The target is tellurite methyltransferase.

Target sequence: MSCADLPPSPWITRFAPLMRTLDPSDGRPRRALDVACGRGRHVRWLLAQGYQVTAVDRDAQALAALPAAHPHLTPIEADIENGPWPLPGKRFDVVVVTNYLWRPLLPTLVASVAPGGVLLYETFAQGNETVGRPARADFLLAPGELLRACEGLRVVAYEDGFLDAPARFVQRIAAVRELPHDPLAPPRYPL

Starting binder: VNPYERSLERAARRLERAYDRFVALLDRALERSGGSGSRSLEELVADVKDSYDRLVDREFIRLWQ

Co-folded model of the target and the binder:
Amino acid sequence: MSCADLPPSPWITRFAPLMRTLDPSDGRPRRALDVACGRGRHVRWLLAQGYQVTAVDRDAQALAALPAAHPHLTPIEADIENGPWPLPGKRFDVVVVTNYLWRPLLPTLVASVAPGGVLLYETFAQGNETVGRPARADFLLAPGELLRACEGLRVVAYEDGFLDAPARFVQRIAAVRELPHDPLAPPRYPL
Amino acid sequence: VNPYERSLERAARRLERAYDRFVALLDRALERSGGSGSRSLEELVADVKDSYDRLVDREFIRLWQ
């Protein structure tokens, strides 16, 4: 069984209704960023949702597993820990980050969320060292860390807890860069 | 019960065993070089173990991408 068979995370797919609610009113193309995309389980899902997808990973073999010559896919090979951020000034309607943590990059990832856009982030959290790997603190979110990183965004959903099968500690967030709105007509973000 | 998750668990176990074997080899090399006599060598061995431990965590994370 190959890594290409891994389904998208239920956390990411849970927010498809939220993403549709946030669609641009002017009909412009919807853009998504998948950071440390691996072999592309979320890339394929985002393409199926109708997004133009930019996918970043340092692993050329993983990027080679993405749909070849897809008209709406822009793969980028980059080592974002030891080189420059490859997308300066670019913003996306959806930013997806799963199973990746490089703390110096957190402000850049949040800044990559366009006005009216959403950050969907899920990775291993403190406590995971008691049940397996990753066990090192530099790969584990501290309690509240995604809340602090997303200061200034509207947090729609946030979890910091434990999942079975396999046993793991995770922290995950869905956070929106809100557009101005009439306080008497607040946006209805689906959960 | 998920066959894909079982495959990931087997890969993770193989990686863990390789790590354990490497650590054991380093410990034996340290013993042959005079045991605890050289702080510089003990520090080098600890640094190598730490670096490899970090690589193992990174590979575990990659299994879920």

Every structure and outcome that follows is computed, and no affinity has been measured.

## Step 1: Y4A and W64R

Our template is always the best binder so far, which for now is the starting design. Introduced into it, Y4A and W64R produce no net change in predicted binding.

On the binder's first helix, Y4 rests against target C3 and L6, whereas alanine only grazes L6. On the second helix, R64 keeps the tryptophan's backbone hydrogen bonds to target R41 and N99 and its contact with F124, but loses P166. Backbone bonds need no particular side chain, which may explain the tolerance. We keep the template.

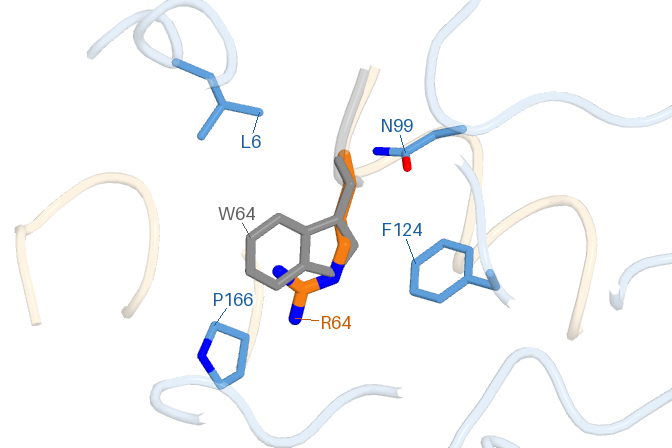
W64R beside target L6, N99, F124 and P166, with the old side chain gray, the new one orange and target residues blue. Each close-up shows one of several predicted models, with close polar atoms joined by dashes; only those that persist from model to model count as bonds in the text.

## Step 2: Y4L and R54E

Against the template, Y4L with R54E likely ties on binding.

Binder L4 lies against target D5 and L6. On the second helix, R54 forms a salt bridge with target D138 but sits near the like charge of R136. Glutamate gives up both the attraction and the repulsion while still packing against R136 and F139, so the effects may cancel. Neither mutation is kept.

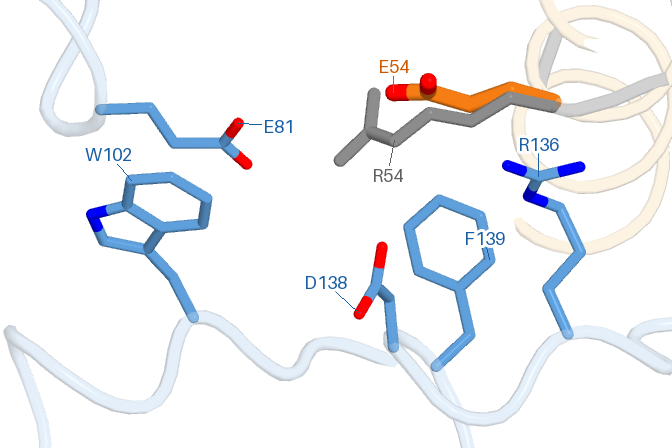
R54E with target R136, D138 and F139.

## Step 3: F60Y and R62E

Computationally, the binder carrying F60Y and R62E binds comparably to the template.

Both sit late in the second helix. Y60 keeps the phenylalanine's contact with target R133 and adds P134. Reversing the charge at binder position 62 trades salt bridges to target D57 and D59 for one to target R58, so either charge can find a partner here. The binder's own R58 loses touch with target F139. The template stays.

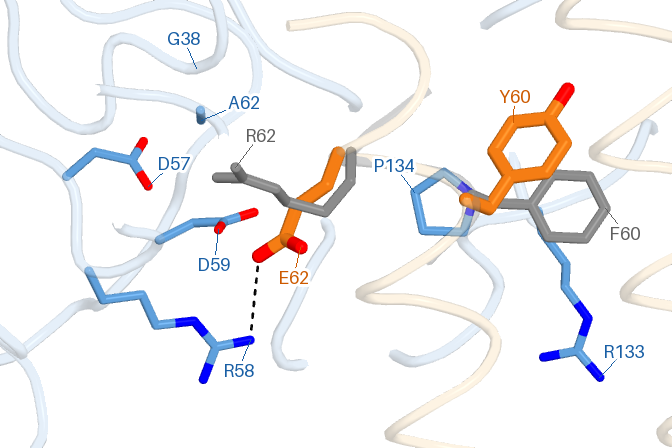
R62E and F60Y with target D57, R58, D59, R133 and P134.

## Step 4: E16Q and F60I

With E16Q and F60I, the binder is predicted to bind more tightly.

These positions reach target R133 from different helices. Binder E16 forms a salt bridge with it, while neutral Q16 hydrogen-bonds and packs against it. I60 touches R133 as the phenylalanine does, and binder Q65 loses its hydrogen bond to the target A36 backbone. Since binder D53 and D57 already pair with R133, another acid may be unnecessary, though we cannot separate the two mutations. This becomes the template.

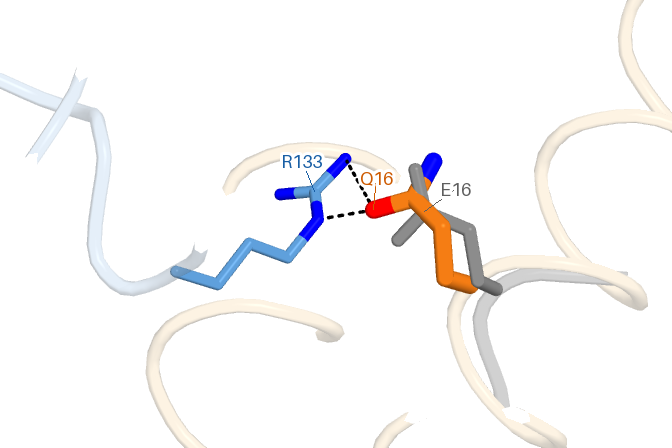
E16Q beside target R133.

## Step 5: Q16R and Q65I

Bearing Q16R and Q65I, the binder is expected to bind less strongly.

R16 has no lasting contact with the target, plausibly because R133 repels it. At the binder's tail, Q65 hydrogen-bonds to the backbone of target N99, whereas isoleucine lies against C37 and G38. Binder W64 gains packing on target N99, F124 and R168, which apparently does not make up for the lost hydrogen bonds. We discard the pair.

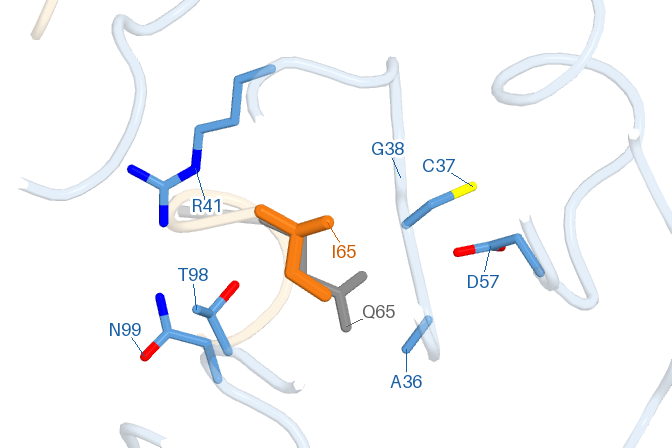
Q65I with target C37, G38 and N99.

## Step 6: Y4H and V56D

Here Y4H and V56D lower predicted binding sharply.

In the template, binder Y4 covers target residues C3 through L6, and V56, on the second helix, leans on target R133. The variant cannot be placed on the target with confidence, so we have no new contacts to read. An aspartate next to the binder's acidic D53 and D57 might crowd negative charge, but that is conjecture. The template is unchanged.

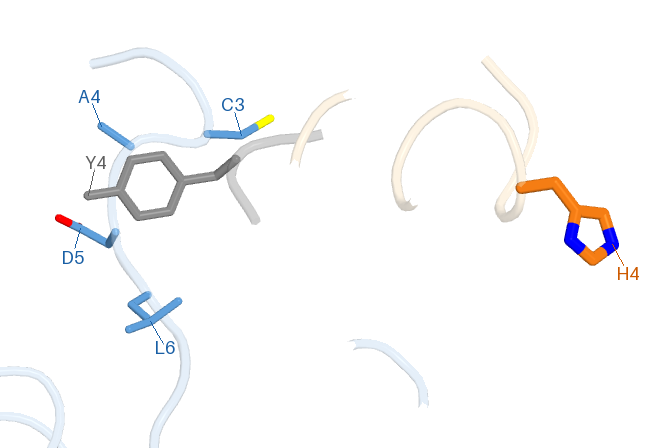
Y4H beside target C3, A4, D5 and L6, with the variant laid onto the earlier design's pose.

## Step 7: Y4F and L8V

Introduced into the template, Y4F and L8V produce a gain in predicted binding.

Without the hydroxyl, the binder's ring moves from target C3, A4 and D5 to M1 and P7, keeping L6. These nonpolar neighbors plausibly suit phenylalanine. One turn along the helix, V8 gives up the leucine's contact with target L6. Meanwhile binder E5 reaches target P166, and W64 leaves L6 for N99 and F124. The benefit could come from this wider rearrangement, and both mutations go forward.

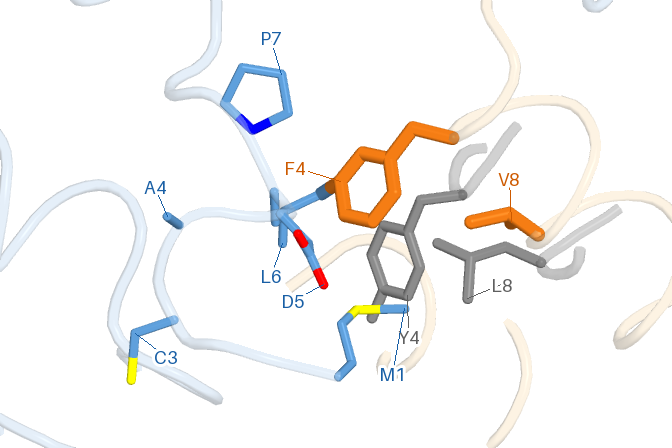
Y4F and L8V with target M1, C3, A4, D5, L6 and P7.

## Step 8: R54W and R62H

Against the template, R54W with R62H likely loses on binding.

Binder W54 still packs against target R136 and F139 but cannot form the salt bridge to D138. H62 loses the bridges to target D57 and D59 and finds no stable replacement. The glutamates tolerated at these positions were at least charged, so removing charge from both may be the cost. We keep the template.

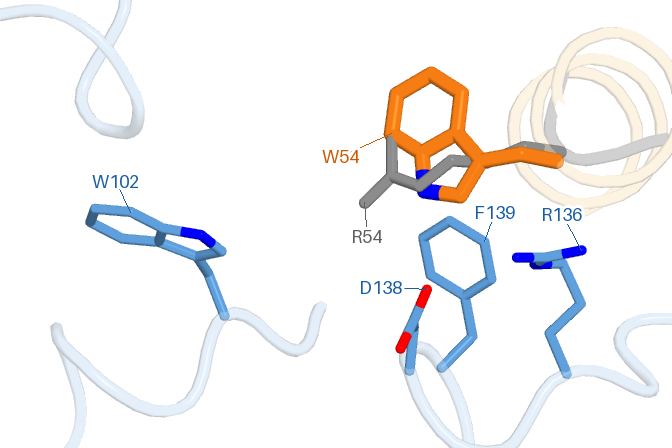
R54W with target R136, D138 and F139.

## Step 9: E5T and L63Y

Computationally, the binder carrying E5T and L63Y binds less favorably than the template.

On the first helix, T5 touches target P166 just as glutamate does. Near the end of the second, L63 has no persistent contact, and tyrosine only brushes target L6. These contacts do not explain the loss, although threonine generally suits a helix less well than glutamate. Neither mutation is kept.

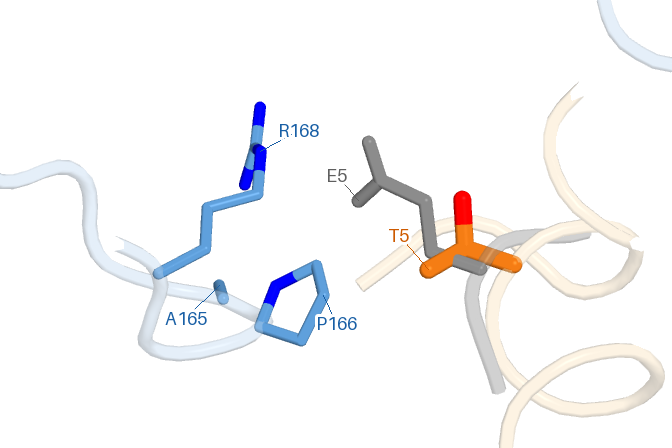
E5T with target A165, P166 and R168.

## Step 10: D53A and I60F

With D53A and I60F, the binder is predicted to bind far less tightly.

Binder D53, on the second helix, forms salt bridges with target R133 and R136, plus a backbone hydrogen bond to R133. Alanine hardly reaches either arginine. F60 still packs against R133, while the binder's V1, E5 and E9 lose their contacts at target A165 and P166. The missing acid is the natural suspect, but I60F also undoes part of step 4. The template stays.

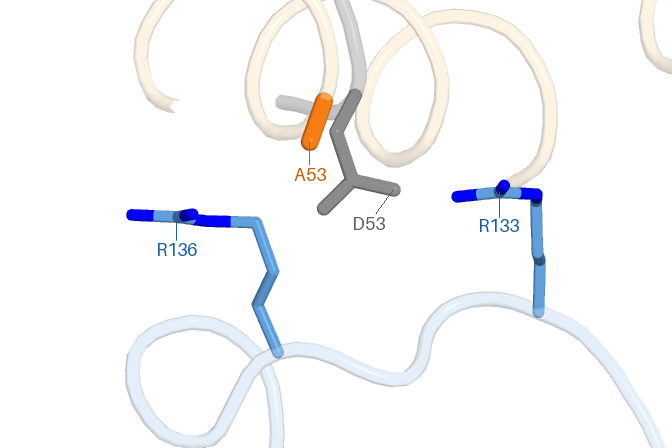
D53A with target R133 and R136.

## Step 11: I61H and R62L

Bearing I61H and R62L, the binder is expected to bind much less strongly.

Binder I61 nestles among target N99, F124, P134 and F139, a largely nonpolar pocket. Histidine keeps those neighbors, adds Y100, and hydrogen-bonds to T123 and the N99 backbone. Yet burying a polar ring can cost more than its bonds repay. Next door, L62 gives up the salt bridges to target D57 and D59 and merely skims target R58. Either could be responsible, and we drop both.

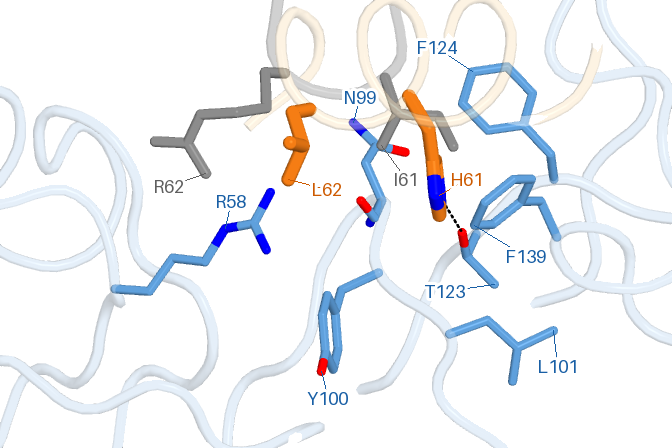
I61H and R62L with target R58, N99, Y100, T123, F124 and F139.

## Step 12: A11E and D53E

Here A11E and D53E raise predicted binding.

Position 11, on the binder's first helix, makes no sustained target contact before or after. E53 keeps the salt bridges to target R133 and R136 and now packs against both, though the backbone bond to R133 goes. Its extra methylene may give a better fit.

Elsewhere, binder E5 pairs with target R168, F4 reaches R41, and D50 adds a backbone hydrogen bond to R136. Binder V56 leaves target R133, and W64 loses its backbone bond to N99. This pair becomes the template.

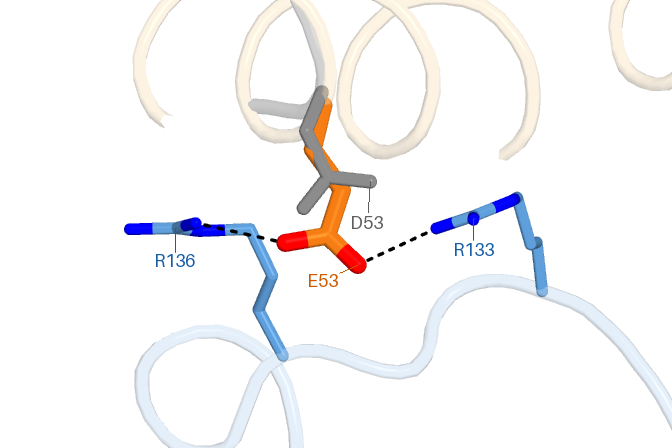
D53E with target R133 and R136.

## Step 13: E5D and R54G

Introduced into the template, E5D and R54G produce a large loss in predicted binding.

The shorter binder D5 still touches target P166 but loses the salt bridge to R168. G54 loses the bridge to target D138 and nearly all packing on R136 and F139, and glycine also tends to loosen a helix. Binder F4 slips off target M1 and R41 too. Both helices seem to lose their grip, and we keep the template.

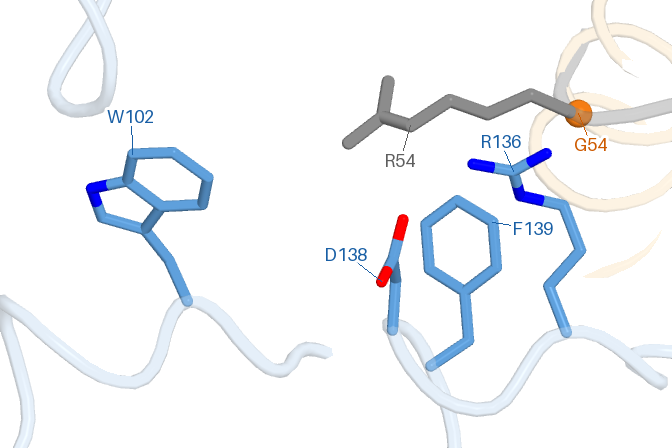
R54G with target R136, D138 and F139.

## Step 14: V1M and I61L

Against the template, V1M with I61L likely ties on binding.

At the binder's tip, methionine rests on target A165 and P166 just as valine does. L61 occupies the same pocket as isoleucine, between target N99, F124, P134 and F139. Recalling the histidine of step 11, we can infer that nonpolar character may matter more here than exact branching. The template stays.

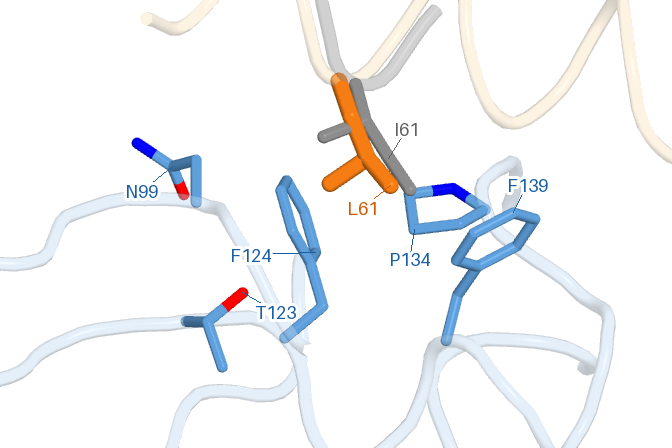
I61L with target N99, F124, P134 and F139.

## Step 15: Y19W and R54Y

Computationally, the binder carrying Y19W and R54Y binds far less favorably than the template.

On the first helix, Y19 packs against target R133, which the bulkier tryptophan scarcely contacts. Y54 keeps target R136 and F139 but loses the D138 salt bridge, and binder R62 loses its bridge to target D57. Every uncharged replacement at position 54 has now accompanied a loss, though always with a second mutation. We discard the pair.

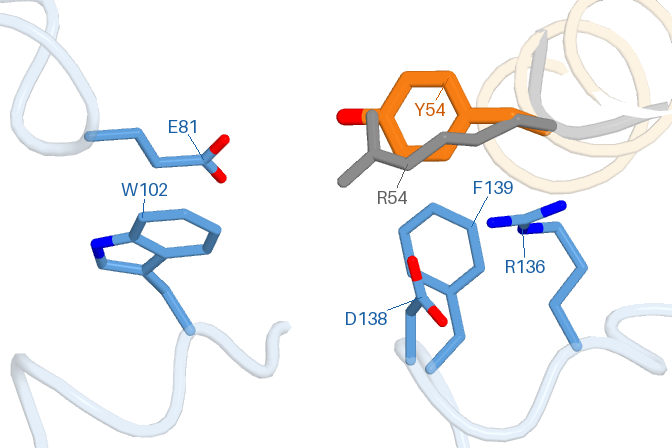
R54Y with target R136, D138 and F139.

## Step 16: Q16E and R58I

With Q16E and R58I, the binder is predicted to bind much less tightly.

Back at binder position 16, glutamate packs against target R133 without the glutamine's hydrogen bond, and the original salt bridge does not return. On the second helix, binder R58 pairs with target E81 despite the nearby positive charge of target R58. Isoleucine escapes that repulsion and touches F139, but forfeits the bridge. The lost polar contacts may outweigh the new packing. Neither mutation is kept.

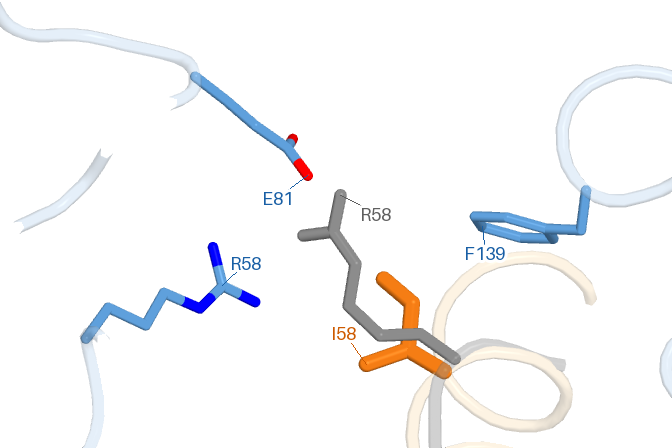
R58I with target R58, E81 and F139.

## Step 17: F4Y and E53D

Bearing F4Y and E53D, the binder is expected to bind less strongly.

Both restore starting residues. Binder Y4 trades target M1 and R41 for A4 and D5, keeping L6 and P7. D53 retains the salt bridges to target R133 and R136 and regains the backbone bond to R133, but loses the glutamate's packing. This agrees with steps 7 and 12 without telling us which reversal matters more. The template stands.

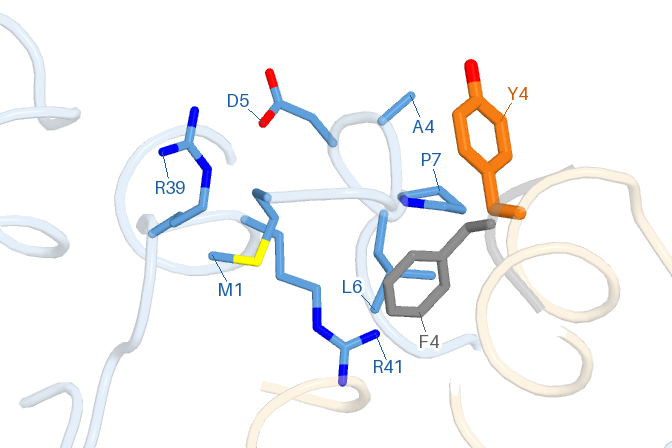
F4Y with target M1, A4, D5, L6, P7 and R41.

## The design and its target

The best design is the template from step 12, carrying Y4F, L8V, A11E, E16Q, D53E and F60I. It is predicted to bind far better than the start, and its interface is modelled with confidence.

Final binder: VNPFERSVEREARRLQRAYDRFVALLDRALERSGGSGSRSLEELVADVKDSYERLVDREIIRLWQ

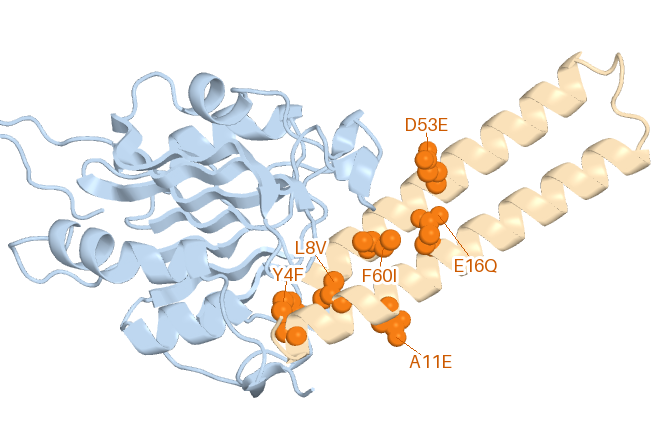
The whole final complex, with the target pale blue, the binder pale orange and side chains that differ from the start as orange spheres.

Because the mutations come in pairs, each preference is an inference. The predictions favor acids facing the target loop that carries R133 and R136: binder E53, along with D50 and D57, which were never varied. Around R133, they favor a neutral hydrogen-bonding Q16, with Y19 and I60 packing alongside.

They also favor isoleucine or leucine at binder position 61, in the pocket by target F124, P134 and F139. Binder R54, R58 and R62 pair with target acids, although glutamate appears tolerated at 54 and 62. On the first helix, the preference is for F4 against the target's nonpolar N-terminal residues, and for E5, long enough to reach target R168.

What the predictions suggest avoiding is removing charge at binder positions 53, 54, 58 or 62, placing arginine at 16, adding an acid at 56, or burying a polar ring at 61.